# Mutating a nanobody against a DUF1934 domain-containing protein

Our target was a DUF1934 domain-containing protein, with this sequence: MKIRMRNTIQFDEQLEVIDQLYDVEVHEKGDYSYLLFYNEEKEKVVIKFHGQELVMSRFSNPKTIMRFLKDSDSLAYIPTPMGMQEFIIQTNRYQVDGQKIELDYQLQNQEGHPFASYQLEITWG

The starting nanobody, numbered sequentially rather than by an antibody scheme, was: QVQLQESGGGLVQAGGSLRLSCAASGTIRNAFFIGWYRQAPGKERELVASIFGGDIIDYADSVKGRFTISRDNAKNTVYLQMNSLKPEDTAVYYCAVSFHGDILSYLKNLYWGQGTQVTVSS

Structure prediction before any mutation:
């Protein structure tokens, strides 16, 4: 079973498309769905979601957690060699339809200055 | 695809200043991450200054107030102004850039320069 992660990234006046394919395990527990895969660095990635919320966890050292809420702002913690950087996530679109997730969001600094926009499409099967 | 070349290193007395340059073979306007790293003999490479997301600047505590990162997009060049240099700043200095804005993996695809030696004598 495969997961495809297609991310259209807008930074400044440029667009970049990153299209990645991984082997995935799919699990259901309670009201949540789980997508489990390993990235190119062989780190475990867990996407836990339902119709209103998605949490992406990367088991790096330290662990990266990005939380997306359909109708609210949330936080991303991005590890750097200088320590954890904290950014605000503004989710502009969150749709779950069958085995497809569409997630449009912006990253902002703590002063609310947006610096990057993402259109992430996740499909599996 | 992008090539980076550092220059401006050399031998300098403690308390002195140097300005490093990193010339890119193509545009850096769309670089999501720009960093200056250094590596002293027998030590791990460490990030000392960065520009993240276009305009978010950060410094390692050991250089804060003494080093300034900047760039000139028209010249495709990144700079590191190093003031009040100490013998502890002796290292090979590397510039690095990423054009990948994937927040989970942006550091994995760094383009690296070849490095320039900075030696600070007491």

None of these binders was made or tested, so every structure and binding effect is a prediction.

## G101R/L107V

Under G101R/L107V, both in the binder's CDR3, the predicted interface became weaker. G101 had hydrogen-bonded through its backbone to target E16 and Y118, while the binder's L107 had rested on target P81. The variant could not be placed reliably, so we can only suspect that arginine crowded the backbone bonds or that valine fell short of the proline. We kept the starting design as the parent sequence.

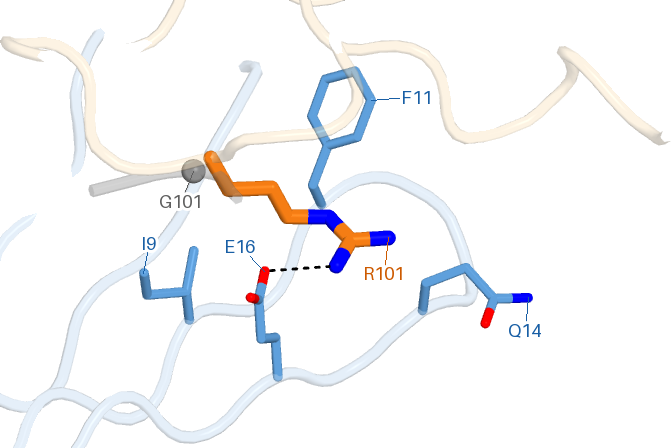
G101R near target I9, F11, Q14 and E16, with the old side chain gray, the new one orange and target residues blue. Dashes in these pictures mark polar contacts in a single prediction; a bond that most other predictions lack is treated as absent in the text.

## Y106W/K108Q

With Y106W/K108Q applied, predicted binding was reduced. In the parent's CDR3, Y106 only grazed target T80, but K108 formed a salt bridge with target E40 and lay against E41. Glutamine has no charge to offer that acidic patch, which may have mattered. With no trustworthy pose, however, we could not rule out the bulkier tryptophan, and neither mutation was kept.

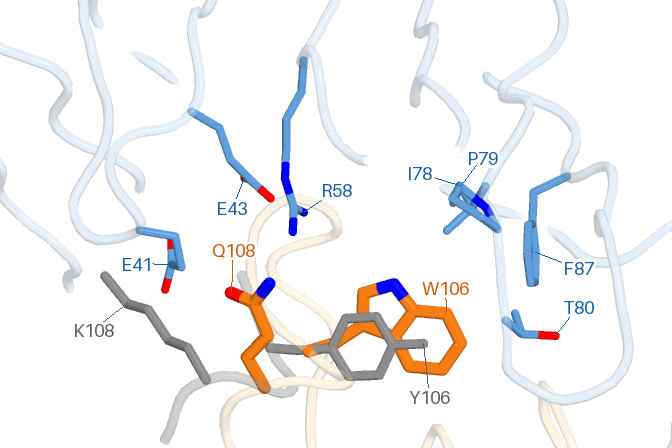
Y106W/K108Q near target E41, E43, R58, P79 and T80.

## F32N/S105Q

Carrying F32N/S105Q, the binder formed a weaker modelled interaction than its parent. F32, in CDR1, had nestled against target F11 and F115, whereas S105, in CDR3, had no lasting partner. A small polar amide was probably a poor substitute in that aromatic cluster, although the variant's position was too uncertain to confirm it. The parent stayed.

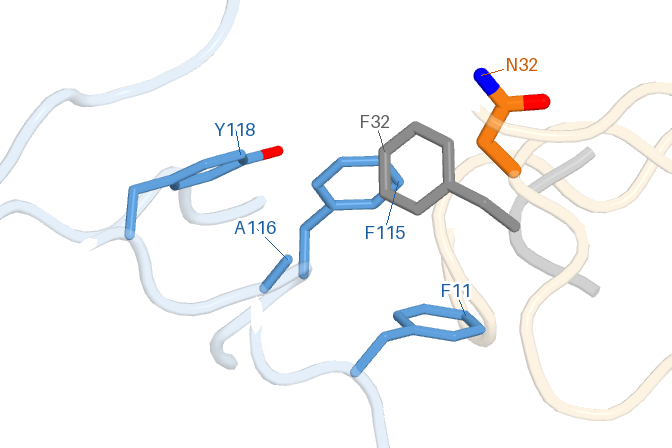
F32N beside target F11, F115, A116 and Y118.

## G53L/L104P

Following G53L/L104P, computed binding was reduced, again without a dependable pose. G53, in CDR2, had skimmed target F11 and F115. L104, in CDR3, had touched target M66 and made a backbone hydrogen bond to R58. Proline restricts the backbone and may have bent that loop, while leucine may have been too large for the glycine's place. We discarded both.

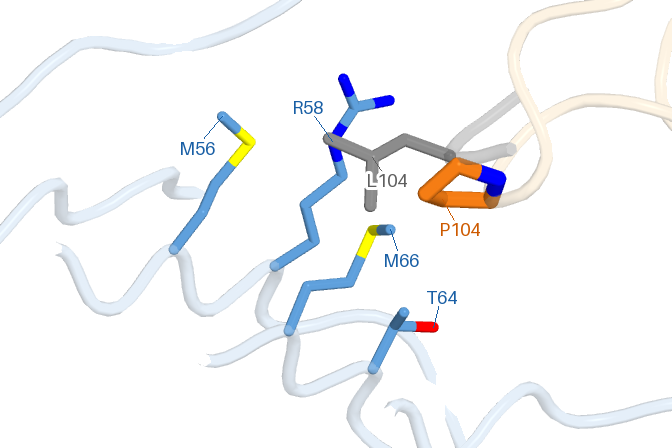
L104P near target M56, R58, T64 and M66.

## D55E/H100T

Under D55E/H100T, the predicted interface became much stronger. In CDR3, H100 had both pressed against target E16 and hydrogen-bonded to it, and threonine kept the bond with a smaller side chain. In CDR2, D55 had made no stable contact, and the longer glutamate just reached target N109, H113, P114 and F115.

Elsewhere, binder F33 settled onto target P81, and binder Y106 gained a hydrogen bond to the backbone of target P79. Perhaps the binder now seated better as a whole, though we could not credit either mutation alone. This variant became the parent sequence.

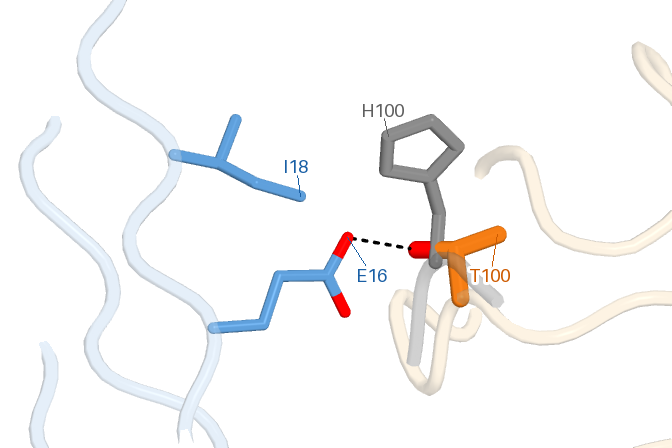
H100T beside target E16 and I18.

## G54K/L107E

With G54K/L107E applied, predicted binding fell sharply. Locally the CDR2 lysine looked attractive, since it formed a salt bridge with target D12 where glycine had merely brushed F11. But glutamate at binder position 107 gave up leucine's packing on target P81, a nonpolar ring with little to offer a charge.

Binder F33, F52 and I56 also lost their hold on target P81, F115 and F87, respectively. New packing by binder I103 on target F87 and binder L104 on target M66 apparently did not compensate, and the parent was retained.

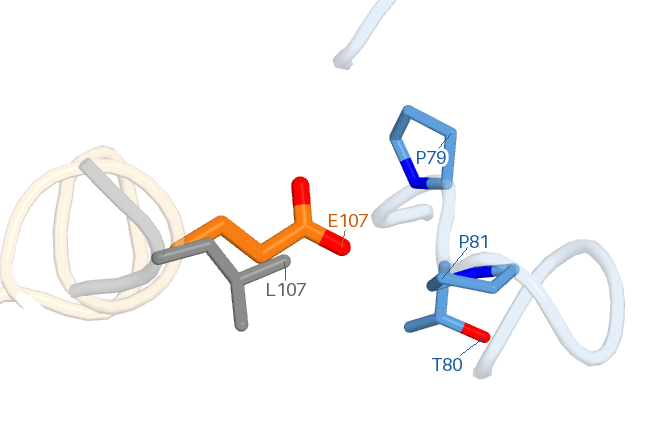
L107E near target P79, T80 and P81.

## G101A/L104A

Carrying G101A/L104A, the binder formed a stronger modelled interaction than its parent. A101 preserved the backbone hydrogen bonds to target E16 and Y118 and added a methyl group against F11. A104 still leaned on target R58, but lost the leucine's contact with T64 and the backbone bond to R58. Filling a small space beside F11 was a plausible source of the gain, although the mutations were not separated. Both went into the new parent sequence.

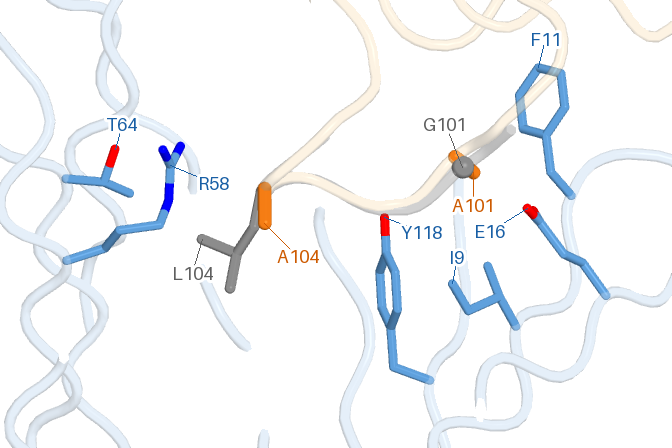
G101A/L104A among target I9, F11, E16, R58, T64 and Y118.

## A101W/K108Y

Following A101W/K108Y, computed binding was greatly reduced. Tryptophan kept the backbone bonds and reached beyond target F11 to F115 and A116. Yet binder F32 came away from target F11, F52 from F115, and I56 from N109, as though the large ring had displaced its own neighbours. Tyrosine, meanwhile, stayed against target E41 but replaced K108's salt bridge, by then to E43, with a neutral hydrogen bond. We kept neither.

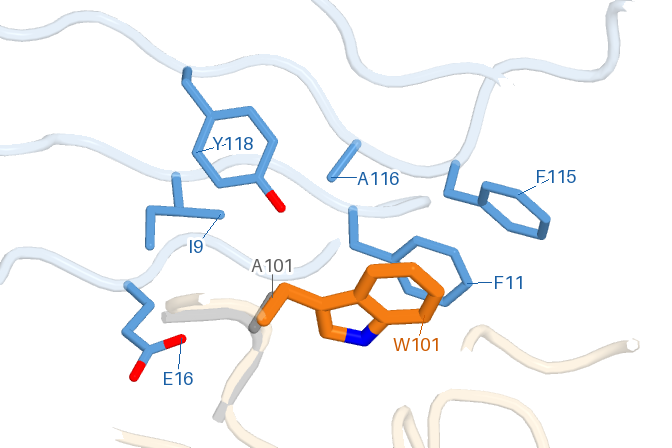
A101W among target F11, E16, F115, A116 and Y118.

## S50V/G53M

Under S50V/G53M, both in CDR2, the predicted interface became much weaker. Each new side chain found a partner. Valine lay against target M82, which serine had hardly reached, and methionine covered target F87 and F115. But binder F52 lost those same phenylalanines, and binder I56 lost target N109. Methionine seemed to have competed for surface that was already well occupied, and the parent stood.

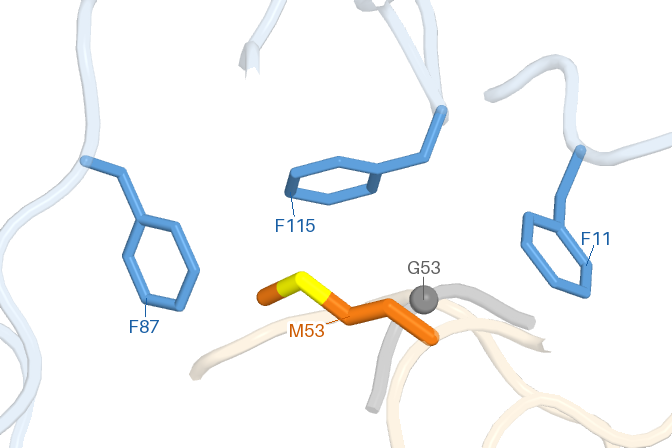
G53M beside target F11, F87 and F115.

## F32L/T100V

With F32L/T100V applied, predicted binding dropped steeply, and no reliable pose emerged. Valine is close to threonine in shape but lacks the hydroxyl to bond with target E16. Leucine remains hydrophobic but lacks the flat ring that F32 had set against target F11 and F115. Either loss could have contributed, and both mutations were dropped.

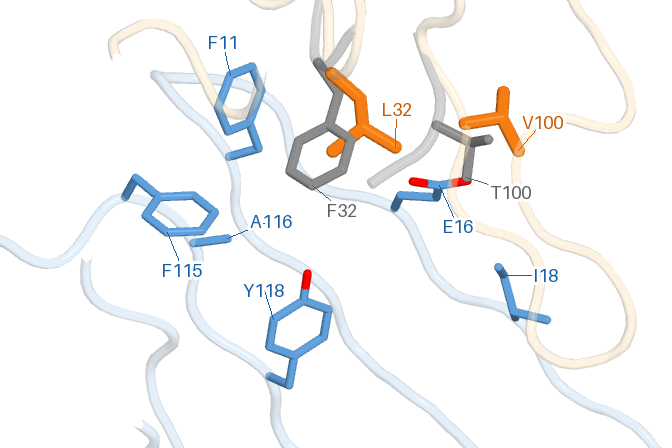
F32L/T100V laid onto the parent's pose, near target F11, E16, I18 and F115.

## G53M/L107T

Carrying G53M/L107T, the binder formed a weaker modelled interaction than its parent. Threonine retained the contact that leucine had made with target P81. Methionine again occupied target F87 and F115, and this time binder F32 and F52 both lost F115, while binder I56 lost target N109. Seeing similar displacement with a different accompanying mutation strengthened our suspicion that position 53 needed to stay small. The parent was unchanged.

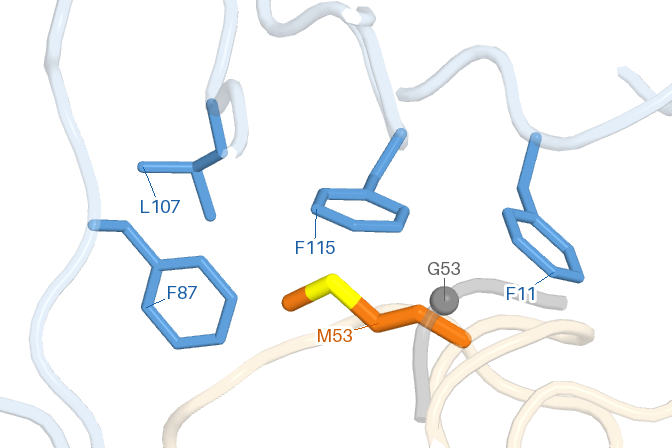
G53M among target F11, F87, L107 and F115.

## D102I/A104Y

Following D102I/A104Y, computed binding was greatly reduced. In the parent's CDR3, D102 lay against target I18 and A104 against target R58. You might expect isoleucine to suit a hydrophobic neighbour, but branching could have disturbed the loop, or tyrosine could have been too bulky. The variant had no credible pose, so the contacts could not settle the question, and we set it aside.

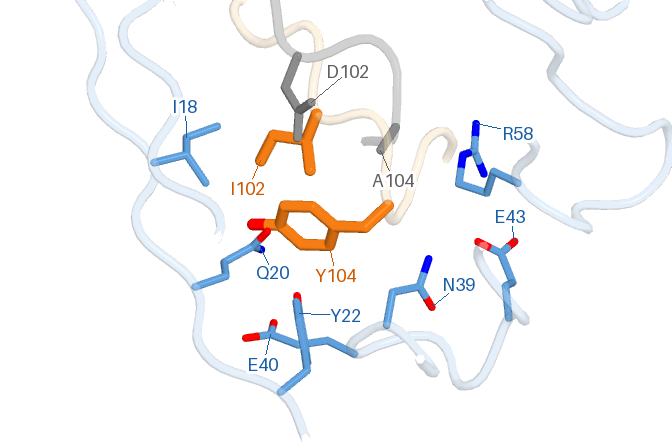
D102I/A104Y laid onto the parent's pose, near target I18, Q20, E43 and R58.

## A31W/A101H

Under A31W/A101H, the predicted interface became much weaker. A31, in CDR1, had only skirted target F11, while A101 had fitted against it and bonded through its backbone to target E16 and Y118. The variant could not be positioned with confidence, but crowding around F11 would fit the earlier results with arginine and tryptophan at 101. We kept both alanines.

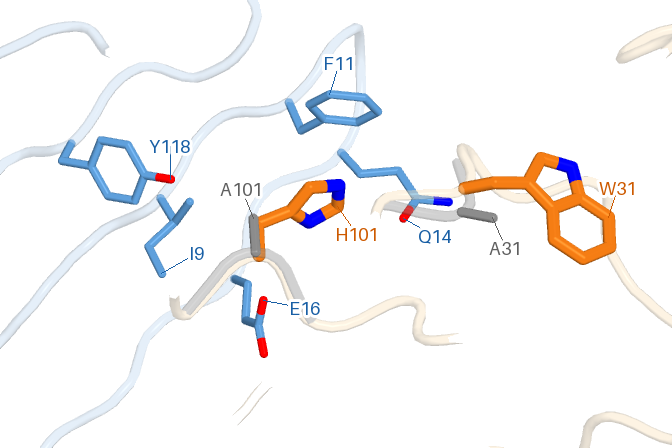
A31W/A101H near target I9, F11, Q14, E16 and Y118.

## N30G/I56V/T100I/A104S

With N30G/I56V/T100I/A104S applied, predicted binding was severely reduced. In CDR1, glycine gave up N30's hydrogen bond and packing with target Q14. In CDR2, the shorter valine lost I56's close fit against target F87, N109 and F115. In CDR3, isoleucine could not replace T100's hydrogen bond to target E16, and the neighbouring A101 lost its backbone bond to E16 too. Only serine preserved the old contact, with target R58. The losses were too widespread to blame on one mutation, and none was carried forward.

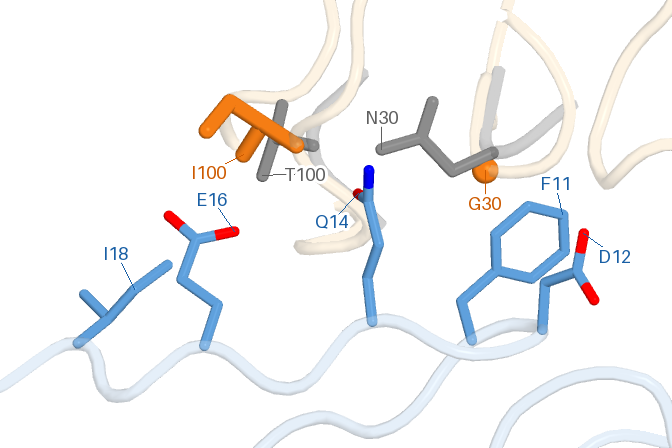
N30G and T100I near target F11, D12, Q14, E16 and I18.

## S50Y/E55S/D58L/Y59H

Carrying S50Y/E55S/D58L/Y59H, all in CDR2, the binder formed a stronger modelled interaction than its parent. Where serine had scarcely reached target M82, Y50 spread across T80, P81 and M82 and hydrogen-bonded to T80. L58 gave up aspartate's hydrogen bond to target Q85 but offered M82 a hydrophobic neighbour. S55 relinquished glutamate's packing on target F115, and H59, like the tyrosine before it, only grazed M82.

The binder's L107 also gained contact with target T80. Better coverage of this largely nonpolar loop was the likeliest explanation, though no mutation was isolated. All four entered the parent sequence.

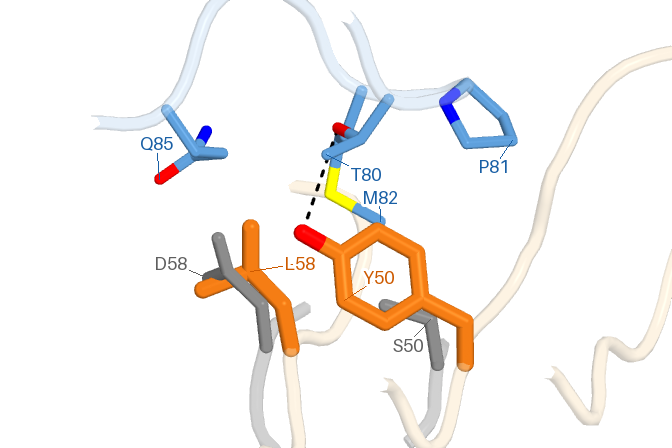
S50Y and D58L beside target T80, P81, M82 and Q85.

## F33I/T100I

Following F33I/T100I, computed binding was greatly reduced, and the pose was unreliable. F33, in CDR1, had rested on target P81, and aromatic rings are good partners for proline. Isoleucine removed that ring, while at 100 it again removed the hydroxyl that bonded to target E16. Every variant with a nonpolar residue at 100 had fared much worse, though always alongside other mutations. We retained the parent.

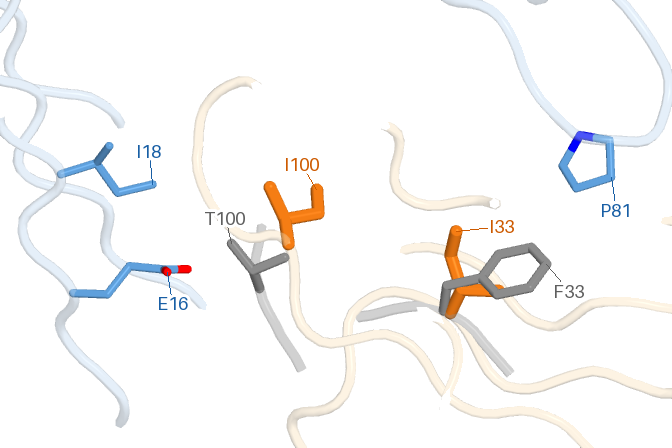
F33I/T100I laid onto the parent's pose, near target E16, I18 and P81.

## R29S/I34M

Under R29S/I34M, both in CDR1, the predicted interface became neither appreciably stronger nor weaker. R29 had barely reached target D12, and serine lay against Q14 instead. Binder N30 traded its packing on Q14 for a backbone hydrogen bond to it and a hydrogen bond to D12. Position 34 made no persistent contact either way. The exchanges seemed to balance, so the parent stayed.

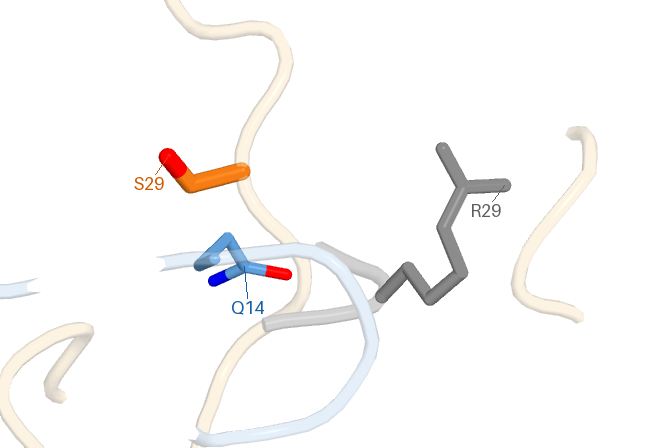
R29S beside target Q14, with the parent laid onto the variant's pose.

## What this target wants from a binder

The best design carried S50Y/D55S/D58L/Y59H/H100T/G101A/L104A relative to the start. It had a confidently modelled interface and was predicted to bind far better than the starting nanobody.

Its sequence was: QVQLQESGGGLVQAGGSLRLSCAASGTIRNAFFIGWYRQAPGKERELVAYIFGGSIILHADSVKGRFTISRDNAKNTVYLQMNSLKPEDTAVYYCAVSFTADIASYLKNLYWGQGTQVTVSS

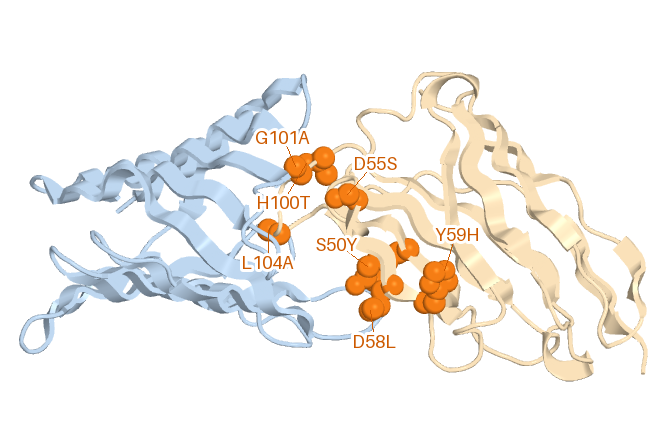
The final complex, with the target pale blue, the binder pale orange and side chains that differ from the start as orange spheres.

So what should we take away? Mutations always came in groups, which makes each position's preference an inference. The predictions favored hydrophobic coverage of two target regions. At target F11, F87 and F115, that meant aromatic rings at binder 32 and 52 and isoleucine at 56. At the target's T80–M82 loop, it meant binder F33, Y37, L47, L58 and L107, together with a tyrosine at 50 that could also hydrogen-bond.

In CDR3, the predictions favored a compact hydrogen-bond donor at 100 for target E16, and alanine at 101, with its backbone bonded to target E16 and Y118. They also favored keeping binder I103 against target I78 and L107, alanine at 104 against target R58, binder Y106 bonded to the backbone of target P79, and lysine at 108 beside target E41 and E43.

They disfavored large side chains at binder 53 and 101, nonpolar ones at 100, a negative charge at 107, and removal of the rings at 32 and 33. Above all, a new contact tended to be a poor bargain in these models when it cost the binder its existing packing on the target's phenylalanines.